# Designing a minibinder against an archaeal SRP19

The surface this binder covers spans a helix and neighbouring loops on the signal recognition particle 19 kDa protein of a Candidatus Bathyarchaeota archaeon. The binder, 92 residues long, meets it with two helices.

Target sequence: MRRRDSIVLWPVYFDSTKTRREGRRLPKKFCVPSPNVVMLENAVRNLGLSYEVQQEAFYPRLPWIKMGSIIVRKSGESKSRVMRRIASELMKLSGGPFGKNLNN

Starting binder: HMSPAEILRELRAVTRLFHRTQSRILRLISEARARGNDKMELTLEQFYNIGSAILMRIADLHARGELQAMLADFAELRRLYRRLAEYVAANQ

In silico complex, binder last:
């Protein structure tokens, strides 16, 4: 049987509009405003990571709102390194100074 | 003009609509991706992102107790989802 080295990532982890008490997990400078699970999925796909979207996950502080989460396979990387890579990709996708067309 | 109780009932209805519709958009994105329809995939992602942003504004207004201000966002979300339905119908 295969074993998977996976982590669960919530959009709020990367949300520059939230405090750490509200669920942010990275410094604001590595975050984007109001990310959602589609933005996370696109970042994870661009990095070539294996993942699964979980649509039914509830937003931590607003339990009547389902905002989803994403399960990502680390494939031997540390959780913090994977999160840092995803955060960097999210910043590029949100319209950073270089945009998608400058990545070649 | 709506009473606070009516606004909160509409909030519950709008939240249920949001959950169903955003789940449907995710399925439609997955289907468009599987068919290699990049334009449809990107367009559906725009619908998803806009719907998510509107719901987050509603949640912020609710947390601040600004109930009457939510009415415009309720209408905006319903209008977005009507345009989504038109888009899907036009593109099968």
């Amino acid at each position: 049987m295969r074993r998977r080295d996976s982590i669960v990532l919530w959009p709020v982890y990367f949300d520059s509009t939230k405090t750490r008490r509200e669920g942010r997990r990275l410094p604001k400078k590595f975050c984007v405003p109001s990310p959602n699970v589609v933005m996370l999925e696109n970042a994870v796909r661009n990095l070539g990571l294996s993942y699964e979207v979980q649509q039914e996950a509830f937003y931590p502080r607003l339990p009547w709102i389902k905002m989803g989460s994403i399960i990502v396979r680390k494939s031997g990387e540390s959780k913090s390194r994977v999160m840092r890579r995803i955060a960097s990709e999210l910043m590029k996708l949100s319209g950073g100074p270089f945009g998608k067309n400058l990545n070649n | 003009h709506m009473s606070p109780a009516e606004i909160l009932r509409e909030l519950r209805a709008v939240t249920r609509l949001f959950h169903r519709t955003q789940s449907r958009i995710l399925r439609l994105i997955s289907e468009a991706r599987a068919r290699g329809n990049d334009k449809m995939e990107l367009t559906l992602e725009q619908f998803y992102n806009i719907g998510s942003a509107i719901l987050m504004r509603i949640a912020d207004l609710h947390a601040r107790g600004e109930l009457q201000a939510m009415l415009a966002d309720f209408a905006e979300l319903r209008r977005l989802y009507r345009r989504l339905a038109e888009y899907v119908a036009a593109n099968q």

All structures and outcomes here are computed predictions, untested by experiment. Each trial edits the parent sequence, meaning the best binder so far, and is compared with it.

## Trial 1

What does S30R do in the binder's first helix?

Prediction: The variant is superior by the score and becomes the parent sequence. Neither serine nor arginine holds a steady target contact here, so contacts do not explain the gain.

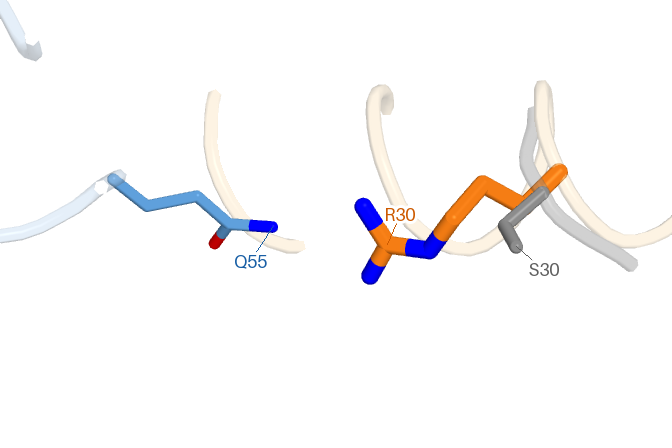
S30R near target Gln55, with the old side chain gray, the new one orange and target residues blue. Each close-up shows one of several predicted models, with close polar atoms joined by dashes; some don't hold up in repeat predictions, and the text doesn't count them.

## Trial 2

How does N49I fare in the second helix?

Prediction: It is far inferior by the score. Binder Asn49 hydrogen-bonds to target Asn36, whereas the variant cannot be placed reliably. Isoleucine's side chain cannot form that bond, which probably helps anchor the helix.

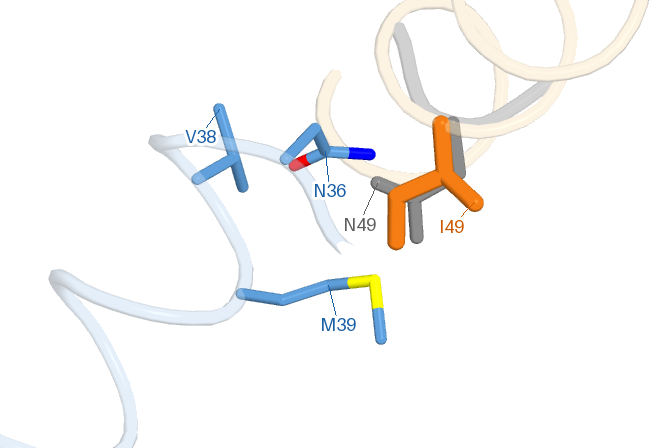
N49I overlaid beside target Asn36, Val38 and Met39.

## Trial 3

What follows from T15A/H19N/L55M?

Prediction: This combination is superior by the score, and all three edits are kept. Like histidine, binder Asn19 hydrogen-bonds to the backbone of target Lys66, and it also bonds to that of Trp64. Binder Ala15 grazes this loop, Met55 takes over leucine's packing against target Ile65, and Phe18 now joins it there. A closer fit to the loop may help, but no single edit can be credited.

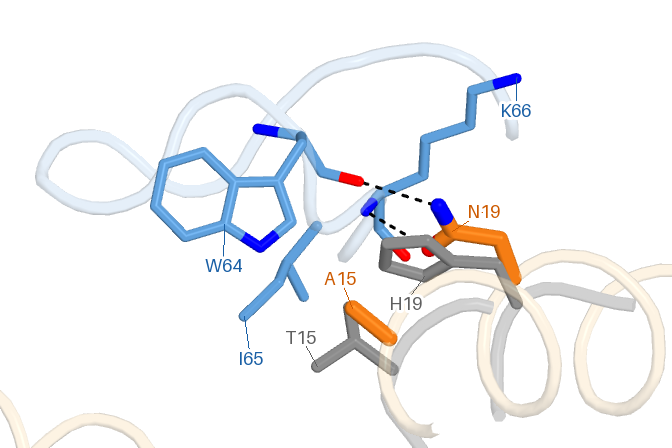
H19N and T15A with target Trp64, Ile65 and Lys66.

## Trial 4

What happens with Y48E in the second helix?

Prediction: By the score, it is greatly inferior. Binder Tyr48 lies against target Asn36, Val37 and Val38; glutamate finds no lasting contact, and the binder sits differently. A charged group likely suits the two valines poorly.

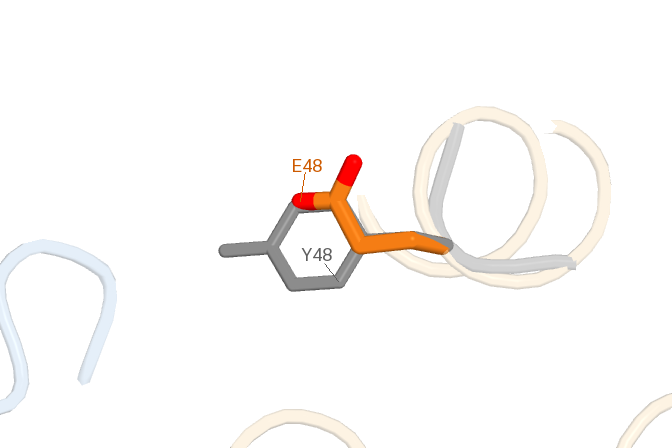
Y48E, with the old and new binders overlaid.

## Trial 5

How does N19K/R27E/N49T compare?

Prediction: The result is far inferior by the score. In the parent sequence, Asn19 bonds to the target's loop backbone and Asn49 to target Asn36, while Arg27 has no steady partner. The variant's placement is uncertain, plausibly because both amides are gone.

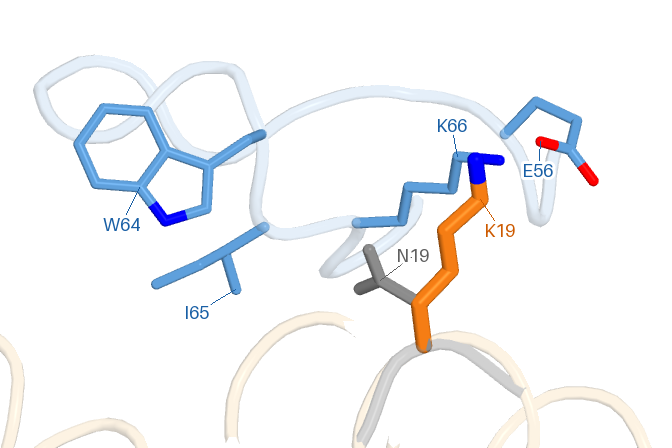
N19K overlaid beside target Glu56, Trp64, Ile65 and Lys66.

## Trial 6

What comes of Y48V/N49D/A63E, all in the second helix?

Prediction: These edits leave the design much inferior by the score. The binder adopts another orientation, in which none of the three positions keeps a stable contact. Losing the tyrosine's packing and the bond to target Asn36 probably matters more than losing alanine's faint touch on target Arg61.

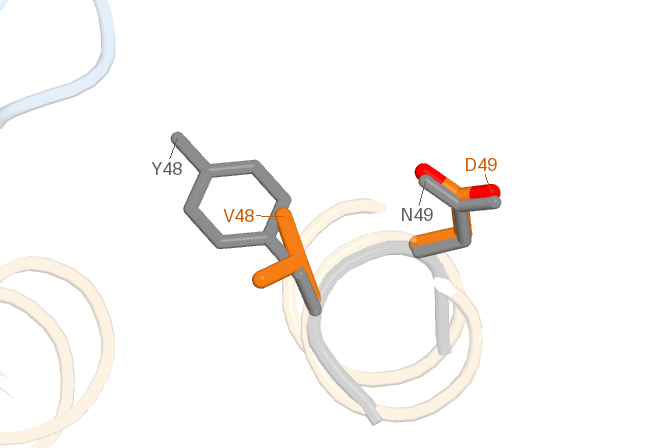
Y48V and N49D, with the old and new binders overlaid.

## Trial 7

What is the effect of R12I/M56Q/A59P?

Prediction: By the score, the variant is far inferior. Binder Gln56 retains methionine's contact with target Met67 and adds hydrogen bonds to Ser34 and the Pro35 backbone. Binder Pro59 packs against target Leu62 as well as Tyr59, while position 12 loses a light touch on target Trp64. The added contacts may be outweighed by proline straining the second helix, or by binder Asp60 nearing the like-charged target Glu22.

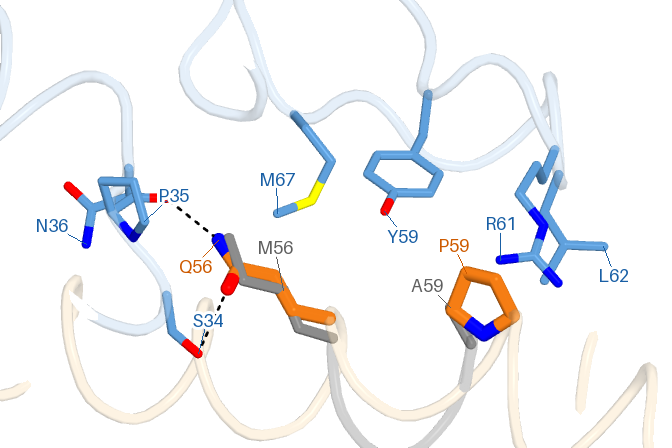
M56Q and A59P with target residues including Ser34, Pro35, Tyr59, Leu62 and Met67.

## Trial 8

How does F18Y/R27N/Q46R fare?

Prediction: It is superior by the score and is carried forward. Binder Tyr18 keeps a ring against target Ile65. At two previously unengaged positions, Asn27 hydrogen-bonds to target Gln55 and Arg46 brushes target Asn103. Elsewhere, binder Leu11 and Ala15 settle against target Trp64 and Ser23 bonds to target Glu56, although Met56 leaves target Met67. The first helix seems better seated, but the edits' separate shares are unknown.

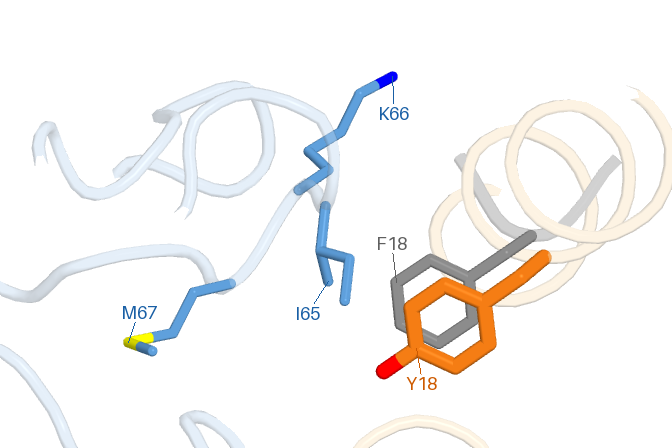
F18Y with target Ile65, Lys66 and Met67.

## Trial 9

What does Y48R do?

Prediction: Arginine proves greatly inferior by the score. The tyrosine's packing on target Asn36, Val37 and Val38 disappears, and the binder lies differently. Either charge now gives a similar result, suggesting that this patch prefers a neutral ring.

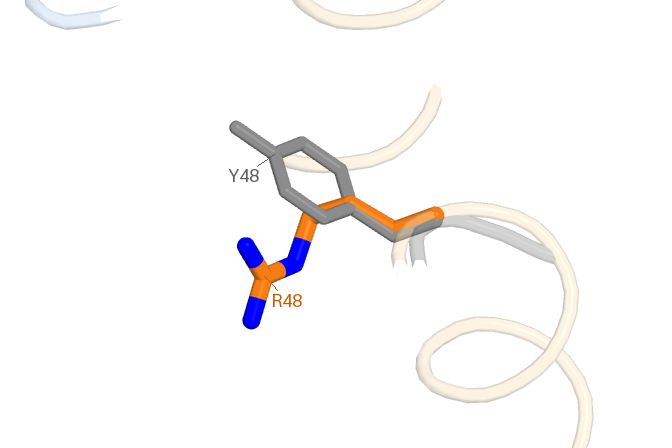
Y48R, with the old and new binders overlaid.

## Trial 10

What happens with R33N in the first helix?

Prediction: The design is far inferior by the score. Binder Arg33 forms a salt bridge with target Glu41 and rests against target Arg45 despite their like charges; asparagine only grazes target Asn42. The binder shifts and gains contacts through Ser23 and Leu26, but its own Glu41 loses a salt bridge to target Arg45, and its Glu45 leaves target Val38 and Asn42. Arginine's reach and charge apparently hold this end in register.

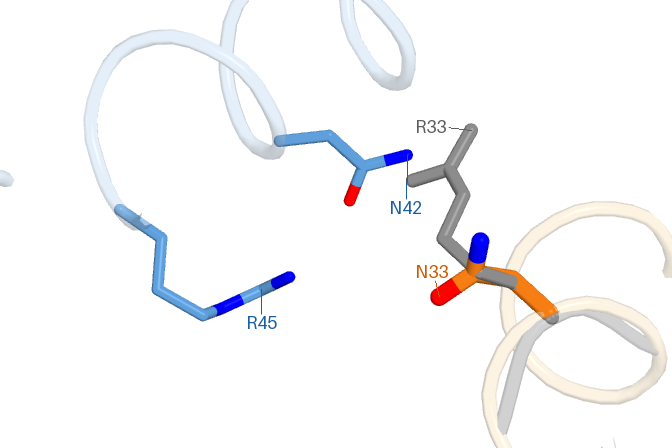
R33N overlaid beside target Asn42 and Arg45.

## Trial 11

How does Y18Q/E41D/D60E compare?

Prediction: It comes out inferior by the score. Binder Gln18 only skims target Ile65, where the ring packs, and the shorter Asp41 loses the salt bridge to target Arg45. Either loss could be responsible. Binder Glu60 preserves the bridge to target Lys18, and Arg33 gains a bond to target Asn42.

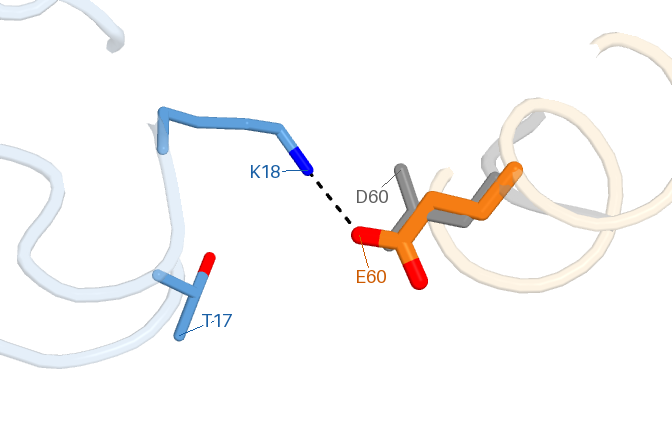
D60E with target Thr17 and Lys18.

## Trial 12

What follows from L11F/L26V/Y48F?

Prediction: By the score, this set is inferior. Binder Phe48 keeps the tyrosine's packing partners, and Phe11 reaches target Ile65 as well as Trp64. The smaller Val26 stays on target Gln55 but loses Val37. Although binder Ile29 gains target Val38, Ala15 and Ala59 leave target Trp64, and Arg30 loses a bond it now makes to target Gln55 in the parent sequence. The cost may lie in these scattered losses.

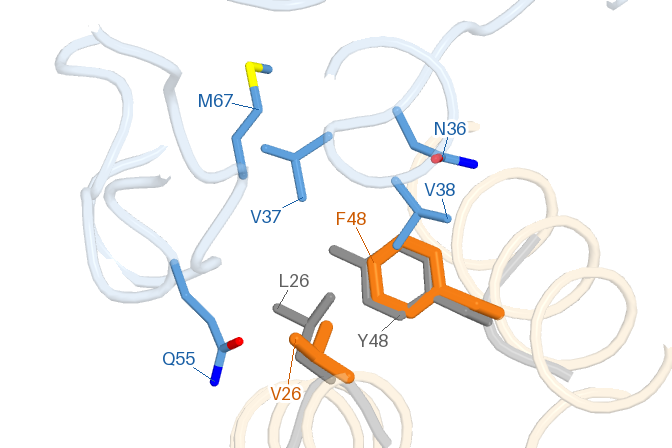
Y48F and L26V with target Asn36, Val37, Val38, Gln55 and Met67.

## Trial 13

What comes of S23R/N49L/A59W?

Prediction: The variant is much inferior by the score and has no dependable placement. The edits replace the binder's hydrogen-bond partners for target Glu56 and Asn36, and put tryptophan where alanine fits against target Leu62 and Trp64. Lost bonds and crowding are both plausible causes.

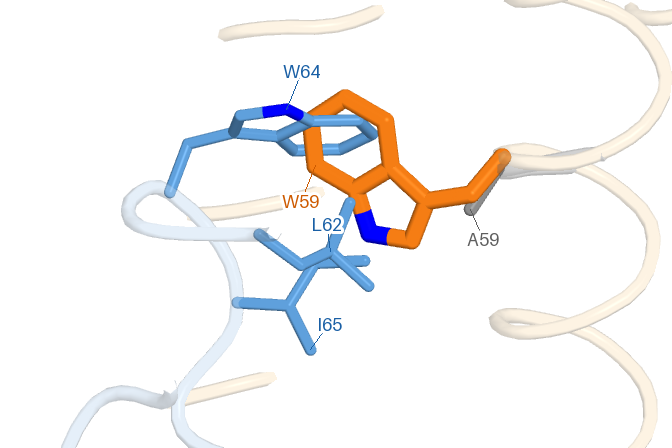
A59W overlaid beside target Leu62, Trp64 and Ile65.

## Trial 14

What is the effect of L11A/N19L/Y48E?

Prediction: Together they are far inferior by the score, leaving the binding mode unresolved. Alanine shortens a side chain resting on target Trp64, and leucine lacks the amide that bonds to the target's loop backbone. Y48E is already costly alone, so the other two cannot be judged.

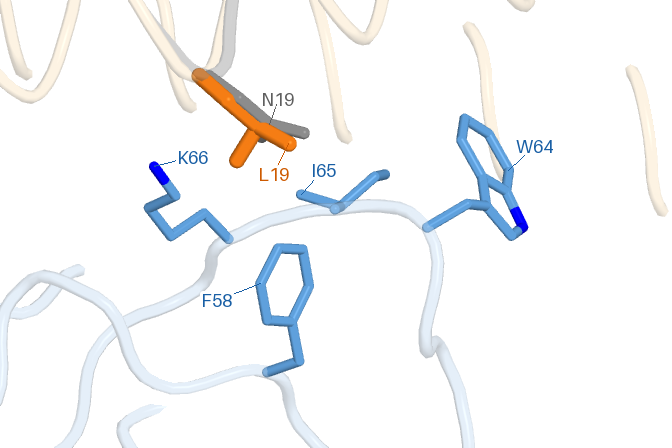
N19L overlaid beside target Phe58, Trp64, Ile65 and Lys66.

## Trial 15

How does I29H/N49M/A59M fare?

Prediction: By the score it is greatly inferior, and no reliable complex emerges. In the parent sequence, Ile29 brushes target Val38 and Ala59 nestles against target Leu62 and Trp64. Changing either may hurt, but removing Asn49's bond to target Asn36 echoes trial 2.

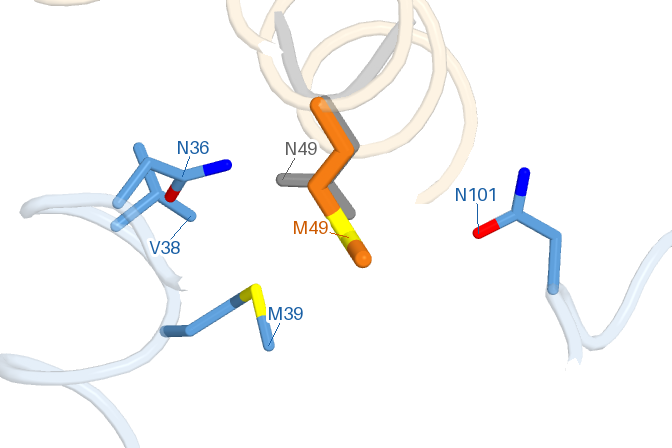
N49M overlaid beside target Asn36, Val38, Met39 and Asn101.

## Trial 16

What does N19Y/L26I/S52L do?

Prediction: It is far inferior by the score, with the binder's position in doubt. Binder Asn19 and Ser52 lie against the target's loop backbone and Asn36 respectively, where larger side chains may not fit. Isoleucine also reshapes the side chain packed against target Val37 and Gln55.

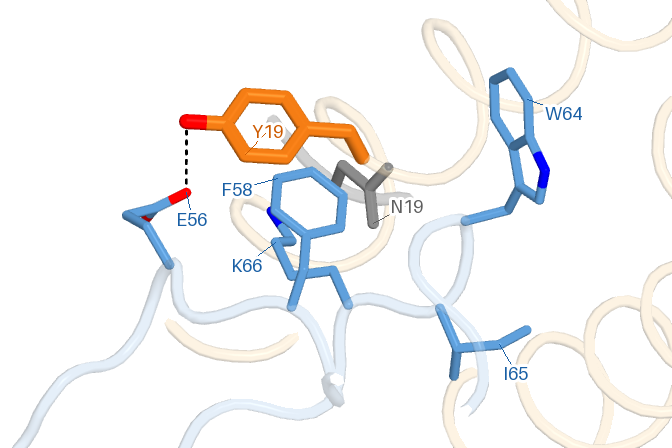
N19Y with target Glu56, Phe58, Trp64, Ile65 and Lys66.

## What does this target want from a binder?

The best design comes from trial 8. It carries T15A/F18Y/H19N/R27N/S30R/Q46R/L55M and is far superior to the start by the score, with a confidently predicted interface.

Final binder: HMSPAEILRELRAVARLYNRTQSRILNLIREARARGNDKMELTLERFYNIGSAIMMRIADLHARGELQAMLADFAELRRLYRRLAEYVAANQ

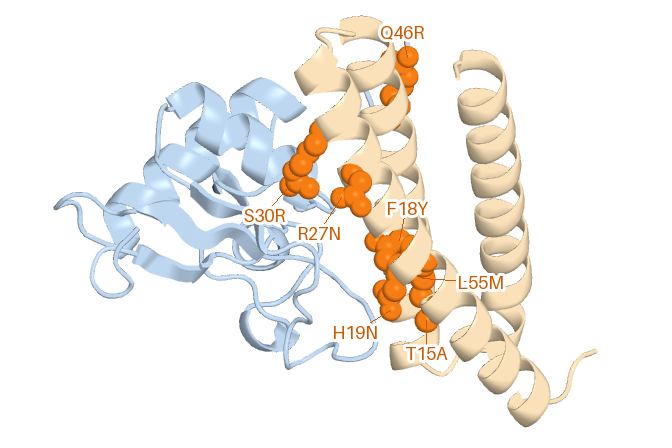
The final complex, with the target pale blue, the binder pale orange and side chains that differ from the start as orange spheres.

Around the target helix, the predictions favor an aromatic ring at binder position 48 over target Asn36, Val37 and Val38, Asn49 bonded to target Asn36, and Arg33 paired with target Glu41. Single edits support the importance of all three. Binder Glu41 and Glu45 add polar links to target Arg45 and Asn42.

Along the loops, the evidence comes mostly from combined edits. It favors binder Asn19 against the target backbone, with Leu11, Ala15, Tyr18, Met55, Met56 and Ala59 covering the hydrophobic target residues Leu62, Trp64 and Ile65. Binder Leu26 packs on target Val37, polar side chains at 23, 27 and 30 bond to target Glu56 or Gln55, and an acid at 60 meets target Lys18.

The predictions disfavor charge at binder position 48, replacing Asn49 and shortening Arg33 to asparagine. Less certainly, they disfavor bulky replacements at 19, 52 and 59, and proline within the second helix.